A nanobody designed against a TerB family tellurite resistance protein

The target was a TerB family tellurite resistance protein from Flavobacteriales, possibly a single domain of it.

Target sequence: MSIASYFESGETRQDKGHVKNLVLLAQADGHVSDEELVLIHRIGRHVGLTYSQIGEIIDDPHGYPVIPPVSKLERIEHMAHMADIIQADGVVDQKEMDLLGVFAIQIGFEDVADAHVEEILAMLKEDMDYEDIAEKLAKV

Starting nanobody, numbered sequentially along the chain: QVQLVESGGGLVQAEGSLRLSCLVSGDISNIIFMGWYRQAPGKQREFVARILSGNTKNYADSVRGRFTISKDNSKKTLYLQMGSLQPEDTAVYYCRLPAKGDYWGQGTQVTVSS

Backbone model:
């Protein structure tokens, strides 16, 4: 209970680093939209973080190191989350795309081309969910 | 459920000031942020200001430096201090609280006369 909250799991630390990257992407042009804030919370809740944990990261996205996901499936799913953030307000700009490329390397892709960004954006426009996107592209 | 009730609107002359209040009732766990929005006649509703759970504040460019958002957690109240008001600020102002649900107040009219 209270003692268990003292020790944070490796999965929780990985999730926090991922949500931190979502926050940095949303902030890339100096403004965060309502849509981006809601989507960050939806993704953070889906991966198992509490509203309080997500809120702390949004308020100060520093001190959350990235822990690269072990599997290709997880890496692609994280790319899908990040791509959805940058398209959330209907406009994808080059600053967000450049930062997305940096994060692709950070989470374990050897080359940005291996992260399937354009394919992911197309699948998101077709309303494919994140798991289906990841499963489809991990087979490639 | 959550209810939001705005108050403090009214008629004010240009360069004047108003303070809007938004009383929050119900279960306020799982808050994403609290914010103020406005809708002028014939226009879409637009963002004015928001305050995040850790007190980070964001403002629309049109109000930055003139408006201040704040909250009082003990009173469950969100505030918007509006200064240097101009006729362009005339609108219905809405309080919003996105959480598990997306809650809006009924709105309060602000009219700025020249």
């Amino acid at each position: 209970m209270s003692i268990a909250s003292y020790f944070e799991s490796g999965e929780t630390r990985q999730d926090k680093g991922h949500v931190k990257n979502l926050v940095l992407l949303a902030q890339a042009d100096g403004h965060v939209s309502d849509e981006e804030l809601v989507l960050i919370h939806r993704i953070g809740r889906h991966v198992g973080l509490t509203y309080s944990q997500i809120g702390e990261i949004i308020d100060d996205p520093h001190g959350y190191p990235v822990i690269p996901p072990v599997s290709k499936l997880e890496r692609i799913e994280h790319m899908a989350h990040m791509a959805d953030i940058i398209q959330a307000d209907g406009v994808v700009d080059q600053k967000e795309m450049d930062l997305l490329g940096v994060f692709a390397i950070q989470i374990g892709f050897e080359d940005v081309a291996d992260a399937h960004v354009e394919e992911i954006l197309a699948m998101l426009k077709e309303d494919m969910d994140y798991e289906d996107i990841a499963e489809k592209l991990a087979k490639v | 459920q959550v209810q939001l009730v705005e108050s403090g609107g009214g008629l004010v002359q240009a360069e004047g000031s108003l303070r809007l209040s938004c009383l929050v009732s119900g279960d306020i766990s799982n808050i994403i942020f609290m914010g103020w929005y406005r809708q002028a006649p014939g226009k879409q509703r637009e963002f004015v200001a928001r305050i995040l759970s850790g007190n980070t504040k964001n403002y629309a460019d049109s109000v930055r430096g003139r408006f201040t958002i704040s909250k009082d957690n003990s009173k469950k109240t969100l505030y918007l201090q509006m200064g240097s008001l101009q006729p362009e600020d005339t609108a219905v102002y809405y309080c919003r609280l996105p959480a598990k649900g997306d809650y809006w107040g009924q709105g309060t009219q602000v009219t700025v006369s020249s």

All structures and effects on binding were estimates from computation, and none was measured.

With asparagine in place of Ile32 and leucine in place of Arg50, the binder's predicted association with the target deteriorated sharply. Ile32, in CDR1, had rested against the target's Leu37, Val38 and His41. Arg50, in CDR2, had formed a salt bridge with target Asp34, hydrogen-bonded to the Val32 backbone and leaned on Leu37. The mutant had no reliable pose, perhaps because it gave up both a nonpolar patch and a charge pair.

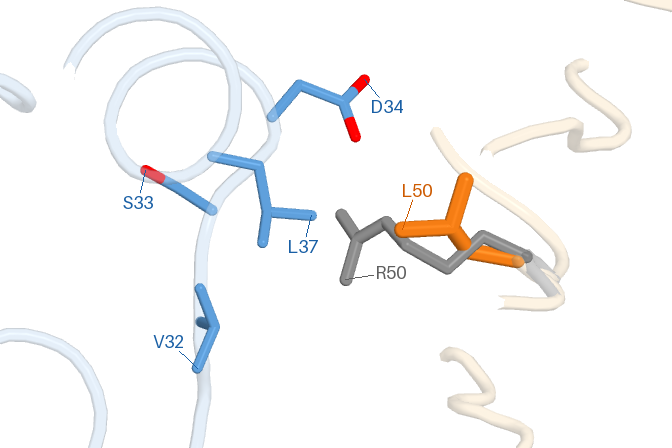
Leucine (orange) in place of Arg50 (gray), overlaid on the earlier pose, with target Val32, Ser33, Asp34 and Leu37 (blue). Here and below, any dashes link polar atoms that lie close in one sampled model; the discussion ignores those that don't recur across predictions.

The next mutant modeled had leucine in place of Arg50 and arginine in place of Gly54, and it appeared to impair binding severely. The backbone of Gly54, in CDR2, had hydrogen-bonded to target Asp59. No dependable pose emerged, so the new arginine presumably could not make up for the one taken from Asp34.

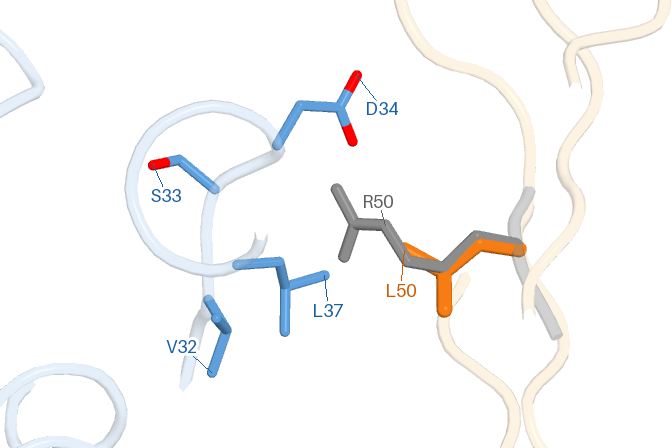
Leucine in place of Arg50, overlaid on the earlier pose, with target Val32, Asp34 and Leu37.

For tyrosine in place of Phe33 and glycine in place of Ser53, the computed verdict was a greatly impaired binder. Phe33, in CDR1, had lain against target Asp34 and Leu37, whereas Ser53, in CDR2, had only grazed Gly55 and Asp59. The mutant could not be placed with confidence. The added hydroxyl may have fitted poorly, or glycine may have loosened the loop.

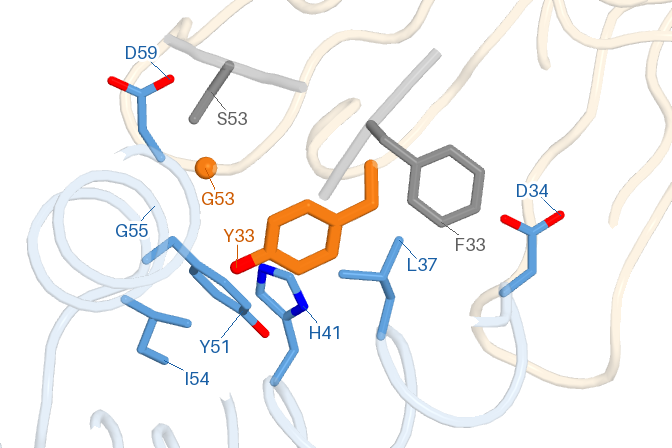
Tyrosine in place of Phe33 and glycine in place of Ser53, near target Asp34, Leu37, Gly55 and Asp59.

Valine in place of Ile32, with glycine in place of Ser53, was likely a major setback for predicted binding. The pose was again uncertain. Valine, one carbon shorter, might have covered less of the target's Leu37, Val38 and His41, but the glycine shared with the previous mutant was equally suspect.

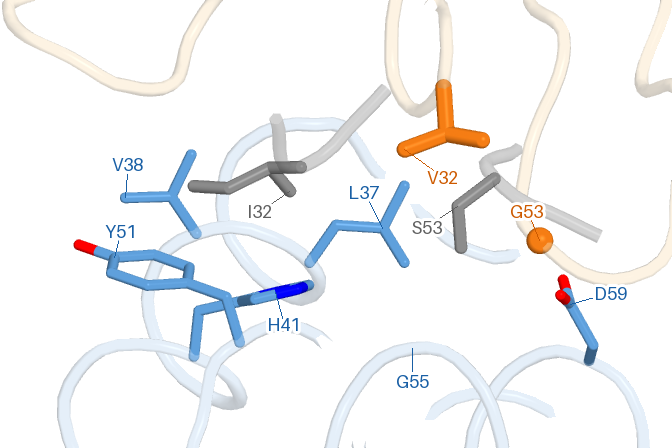
Valine in place of Ile32 and glycine in place of Ser53, overlaid on the earlier pose, near target Leu37, Val38, His41 and Asp59.

The call for aspartate in place of Phe33 and asparagine in place of Arg50 was that predicted binding was far down. No credible pose remained. Together the swaps removed a ring and a positive charge beside target Asp34 and introduced a negative charge, which would be expected to repel it.

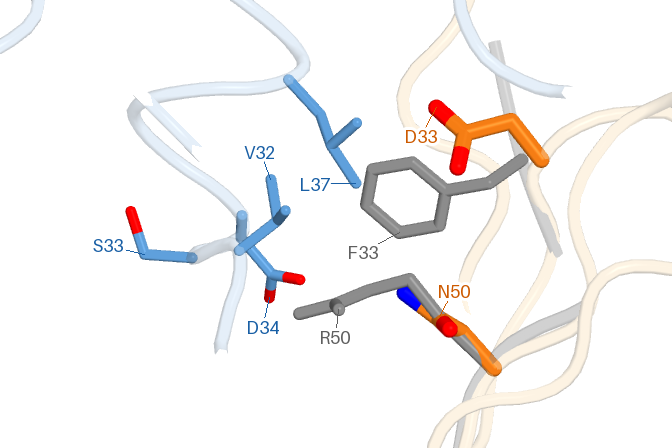
Aspartate in place of Phe33 and asparagine in place of Arg50, overlaid on the earlier pose, near target Asp34 and Leu37.

With serine in place of Gly54 and arginine in place of Lys100, the modeled association deteriorated. Lys100, in CDR3, had only brushed target Tyr51. Serine might have disturbed the backbone hydrogen bond to target Asp59, but without a trustworthy pose the cause stayed unclear, and the starting design remained the running best.

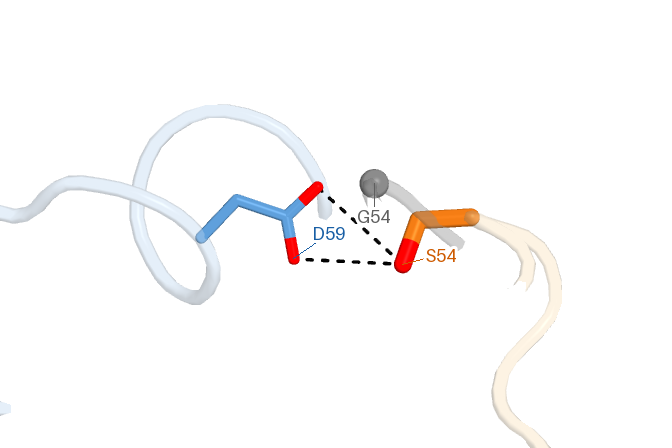
Serine in place of Gly54, beside target Asp59.

Leucine in place of Ser53 and arginine in place of Pro98 were modeled next, and appeared to enhance binding. Pro98, in CDR3, had hardly reached target Val38, whereas arginine packed against it, despite lying near the target's like-charged Arg42. Leu53 lightly touched target Tyr51, and the hydrogen bond to target Asp59 passed from the binder's Gly54 to its Thr56. The added packing may have outweighed the repulsion, although neither swap was tested alone. This mutant became the running best.

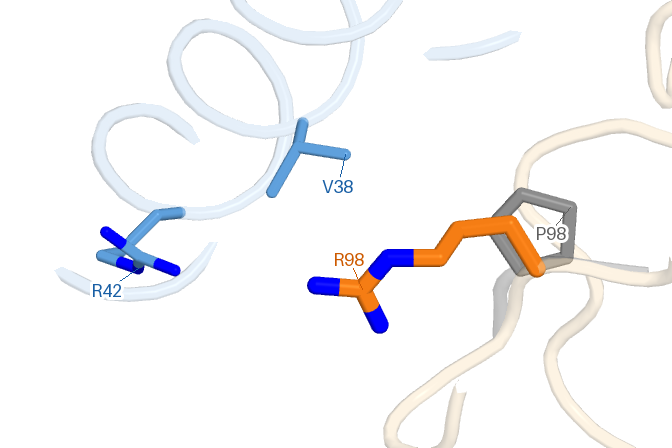
Arginine in place of Pro98, with target Val38 and Arg42.

For valine in place of Ile32 and alanine in place of Arg96, the predicted verdict was a much weaker binder. Ile32 had been touching target Leu37, His41 and Tyr51, of which valine kept only His41. Alanine lost the salt bridge that Arg96, in CDR3, had made with target Asp34. The binder's Arg98 left Val38 to pair with Asp34, and its Leu52 met target Ile58, but these adjustments apparently did not compensate.

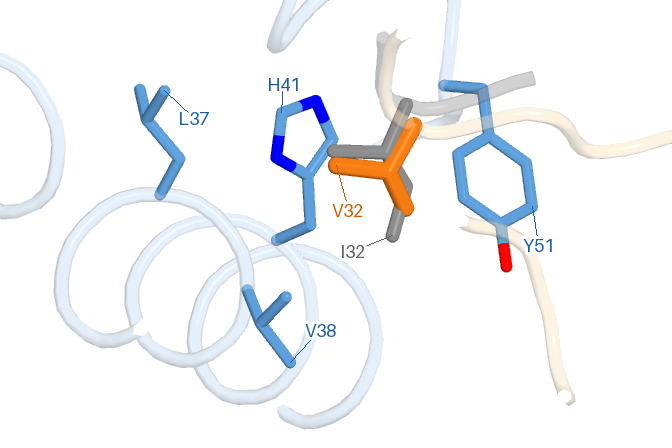
Valine in place of Ile32, with target Leu37, Val38, His41 and Tyr51.

Leucine in place of Phe33, with serine in place of Gly54, was likely a large setback for computed binding. The mutant lacked a convincing pose. Leucine, though nonpolar, may not have reproduced the ring's broad contact with target Asp34 and Leu37. Gly54 had by then only skimmed target Asp59, but serine there had also featured in an earlier loss.

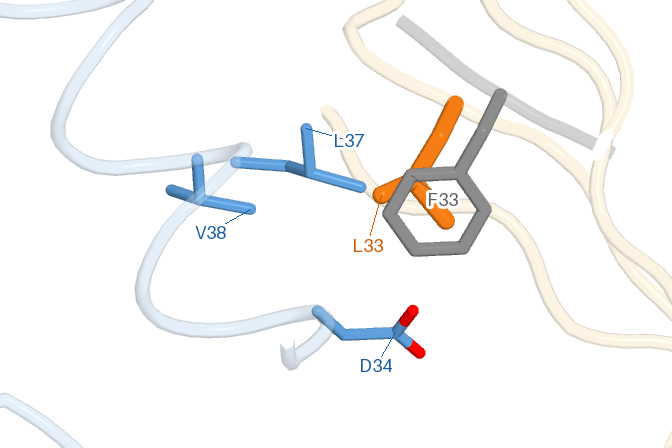
Leucine in place of Phe33, with target Asp34, Leu37 and Val38.

With isoleucine in place of Phe33 and valine in place of Arg50, the call was a steep fall in predicted binding. No pose could be trusted. These branched, nonpolar side chains offered target Asp34 no charge partner and the Val32 backbone no hydrogen bond, suggesting that hydrophobicity alone did not suit this site.

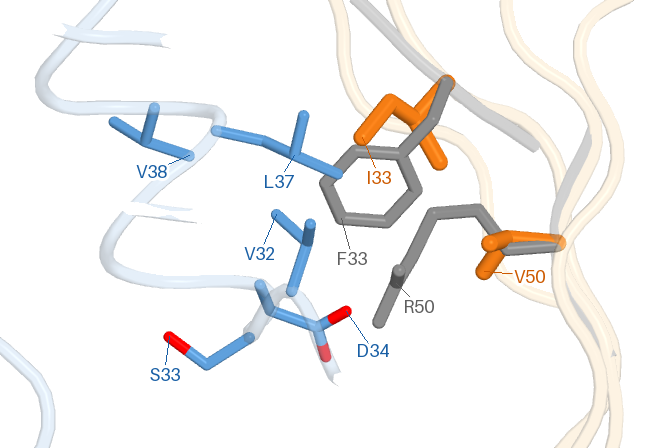
Isoleucine in place of Phe33 and valine in place of Arg50, overlaid on the earlier pose, near target Val32, Asp34 and Leu37.

With tyrosine in place of Asn30 and threonine in place of Arg50, the modeled association deteriorated greatly. Asn30, in CDR1, had sat against target Tyr51. The pose was unresolved, so the new ring could not be judged, while threonine, short and neutral, was unlikely to replace the arginine's bonds to target Val32 and Asp34.

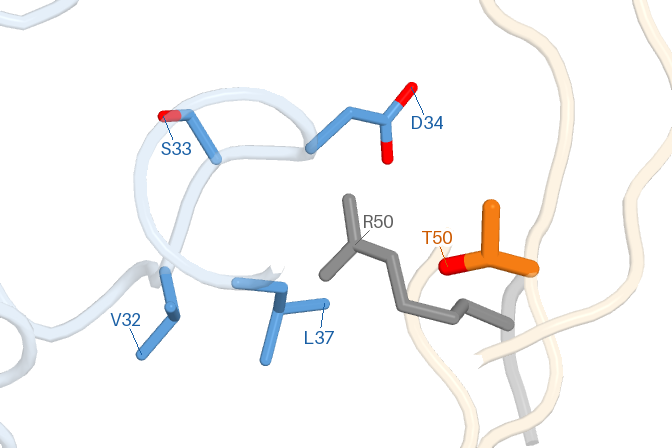
Threonine in place of Arg50, with target Val32, Ser33, Asp34 and Leu37.

A model with histidine in place of Ile32 and leucine in place of Thr56 appeared to impair binding heavily. It yielded no secure pose. Histidine brought a polar ring to a largely nonpolar contact with target Leu37, His41 and Tyr51, and leucine lacked the hydroxyl that Thr56, in CDR2, could offer target Asp59. Either could have been responsible.

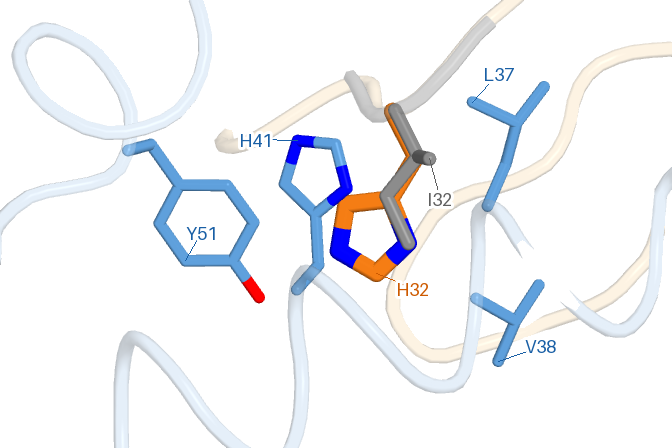
Histidine in place of Ile32, overlaid on the earlier pose, with target Leu37, Val38, His41 and Tyr51.

For leucine in place of Gly54 and glutamate in place of Lys100, the computed verdict was an improved binder. Where glycine had scarcely met target Asp59, leucine packed against both Glu56 and Asp59. Glu100 grazed target Tyr51, whereas the lysine had lacked a steady contact. Extra buried surface at position 54 was a plausible explanation, though the charge reversal could have contributed. Both swaps entered the running best.

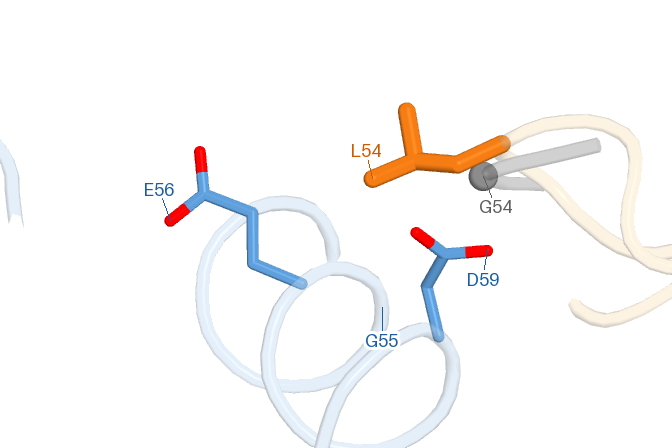
Leucine in place of Gly54, with target Gly55, Glu56 and Asp59.

Lysine in place of Asn30, with phenylalanine in place of Ile31, was likely an improvement in predicted binding. Lysine kept the contact with target Tyr51, and Phe31 brushed that ring, which Ile31 had not steadily reached. The binder's Leu53 settled against Tyr51 too, while Ile32 lost it and Leu54 stopped packing against target Asp59. This mixed exchange did not clearly explain the gain. Both swaps were carried forward.

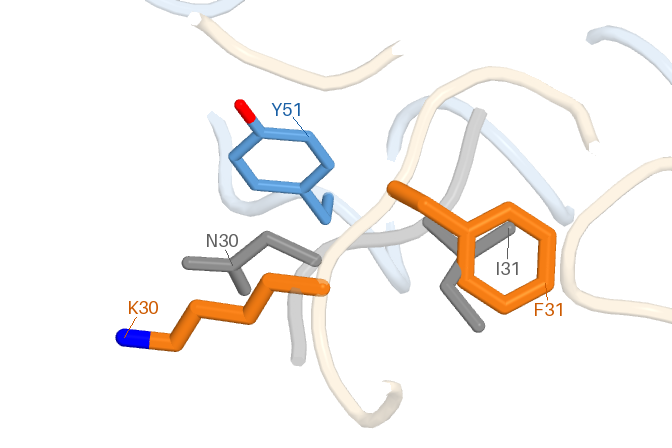
Lysine in place of Asn30 and phenylalanine in place of Ile31, beside target Tyr51.

The call for asparagine in place of Lys30 and glutamine in place of Ala99 was that predicted binding was up. The restored asparagine lay against target Tyr51 as lysine had, and Gln99, in CDR3, touched it as faintly as alanine had. The contacts thus offered no explanation, although lysine was evidently dispensable. This mutant became the running best.

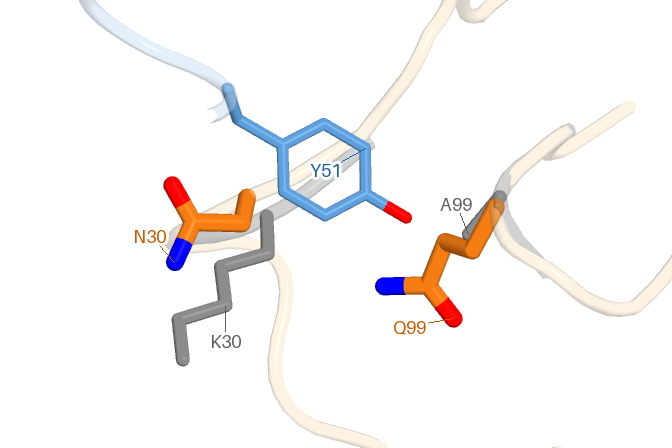
Asparagine in place of Lys30 and glutamine in place of Ala99, beside target Tyr51.

With threonine in place of Phe31 and alanine in place of Arg50, the computed association deteriorated drastically. No reliable pose was found. Phe31 had made only glancing contact with target His41 and Tyr51, so losing the arginine's hold on target Val32, Asp34 and Leu37 seemed the likelier cause.

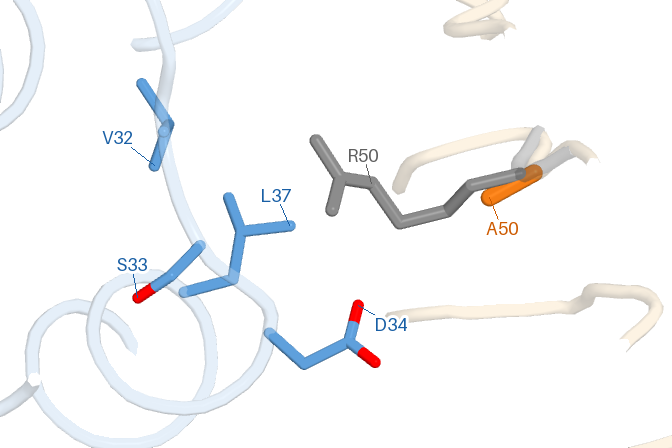
Alanine in place of Arg50, overlaid on the earlier pose, with target Val32, Asp34 and Leu37.

Proline in place of Asn30 and serine in place of Leu54, when modeled, appeared to impair binding. Proline still met target Tyr51. Serine traded leucine's packing against target Gly55 and Glu56 for a hydrogen bond to Asp59. That bond may have been worth less than the lost surface, or proline may have strained CDR1.

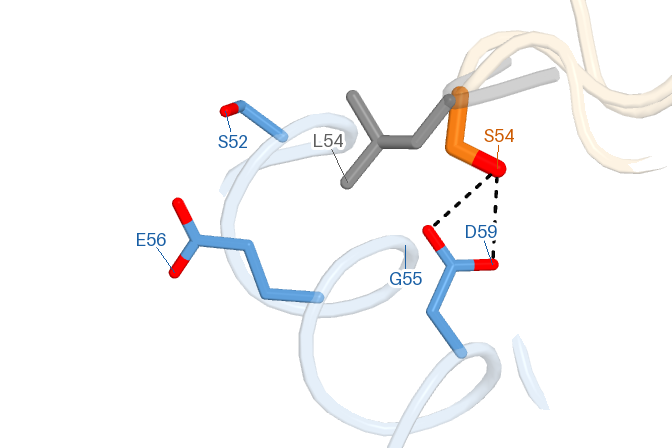
Serine in place of Leu54, with target Ser52, Gly55, Glu56 and Asp59.

For alanine in place of Ile32 and glycine in place of Arg98, the predicted verdict was a far poorer binder. Of Ile32's partners, target Leu37, Val38 and His41, alanine retained only His41, and glycine gave up Arg98's contact with Val38. Uncovering this nonpolar patch probably cost more than was recovered by relieving repulsion from target Arg42 or by a new salt bridge between the binder's Arg96 and target Glu35.

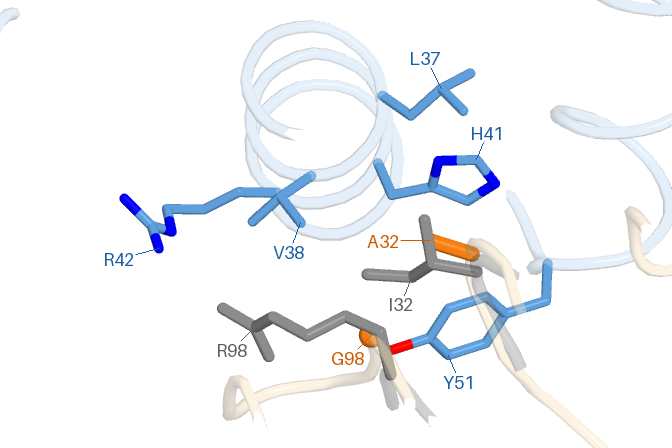
Alanine in place of Ile32 and glycine in place of Arg98, with target Leu37, Val38, His41 and Arg42.

The best design overall differed from the start by Phe31, Leu53, Leu54, Arg98, Gln99 and Glu100. It had a confidently modeled interface and was predicted to bind far better than the starting nanobody.

Final sequence: QVQLVESGGGLVQAEGSLRLSCLVSGDISNFIFMGWYRQAPGKQREFVARILLLNTKNYADSVRGRFTISKDNSKKTLYLQMGSLQPEDTAVYYCRLRQEGDYWGQGTQVTVSS

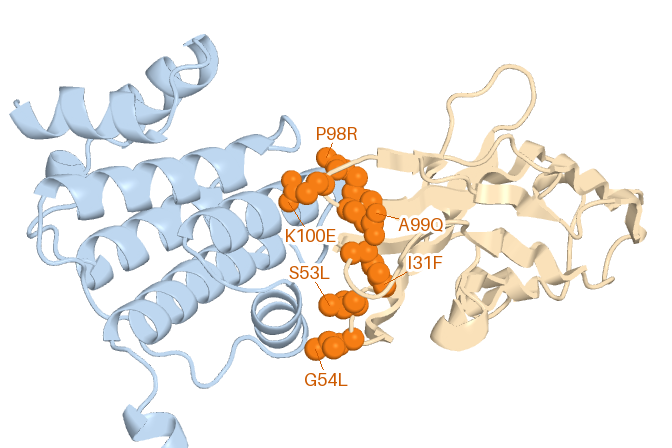
The final complex, with the target pale blue, the binder pale orange and side chains that differ from the start as orange spheres.

The predictions favored surrounding target Asp34 with salt bridges from the binder's Arg50 and Arg96, a hydrogen bond from its framework Tyr37 and the ring of Phe33. They also favored nonpolar cover for target Leu37, Val38 and His41, supplied by Ile32, Phe33 and the long side chains of Arg50 and Arg98. At the periphery, the preferred binder had Asn30 and Leu53 against target Tyr51, Leu54 against Gly55 and Glu56, and Thr56 hydrogen-bonded to Asp59.

Because swaps always came in pairs, individual contributions remained inferences. Even so, the predictions argued against replacing Arg50, Arg96 or Phe33, making position 32 smaller or polar, and placing glycine at 53 or serine at 54. They favored keeping the core around target Asp34 and Leu37 intact and adding contact around its edges.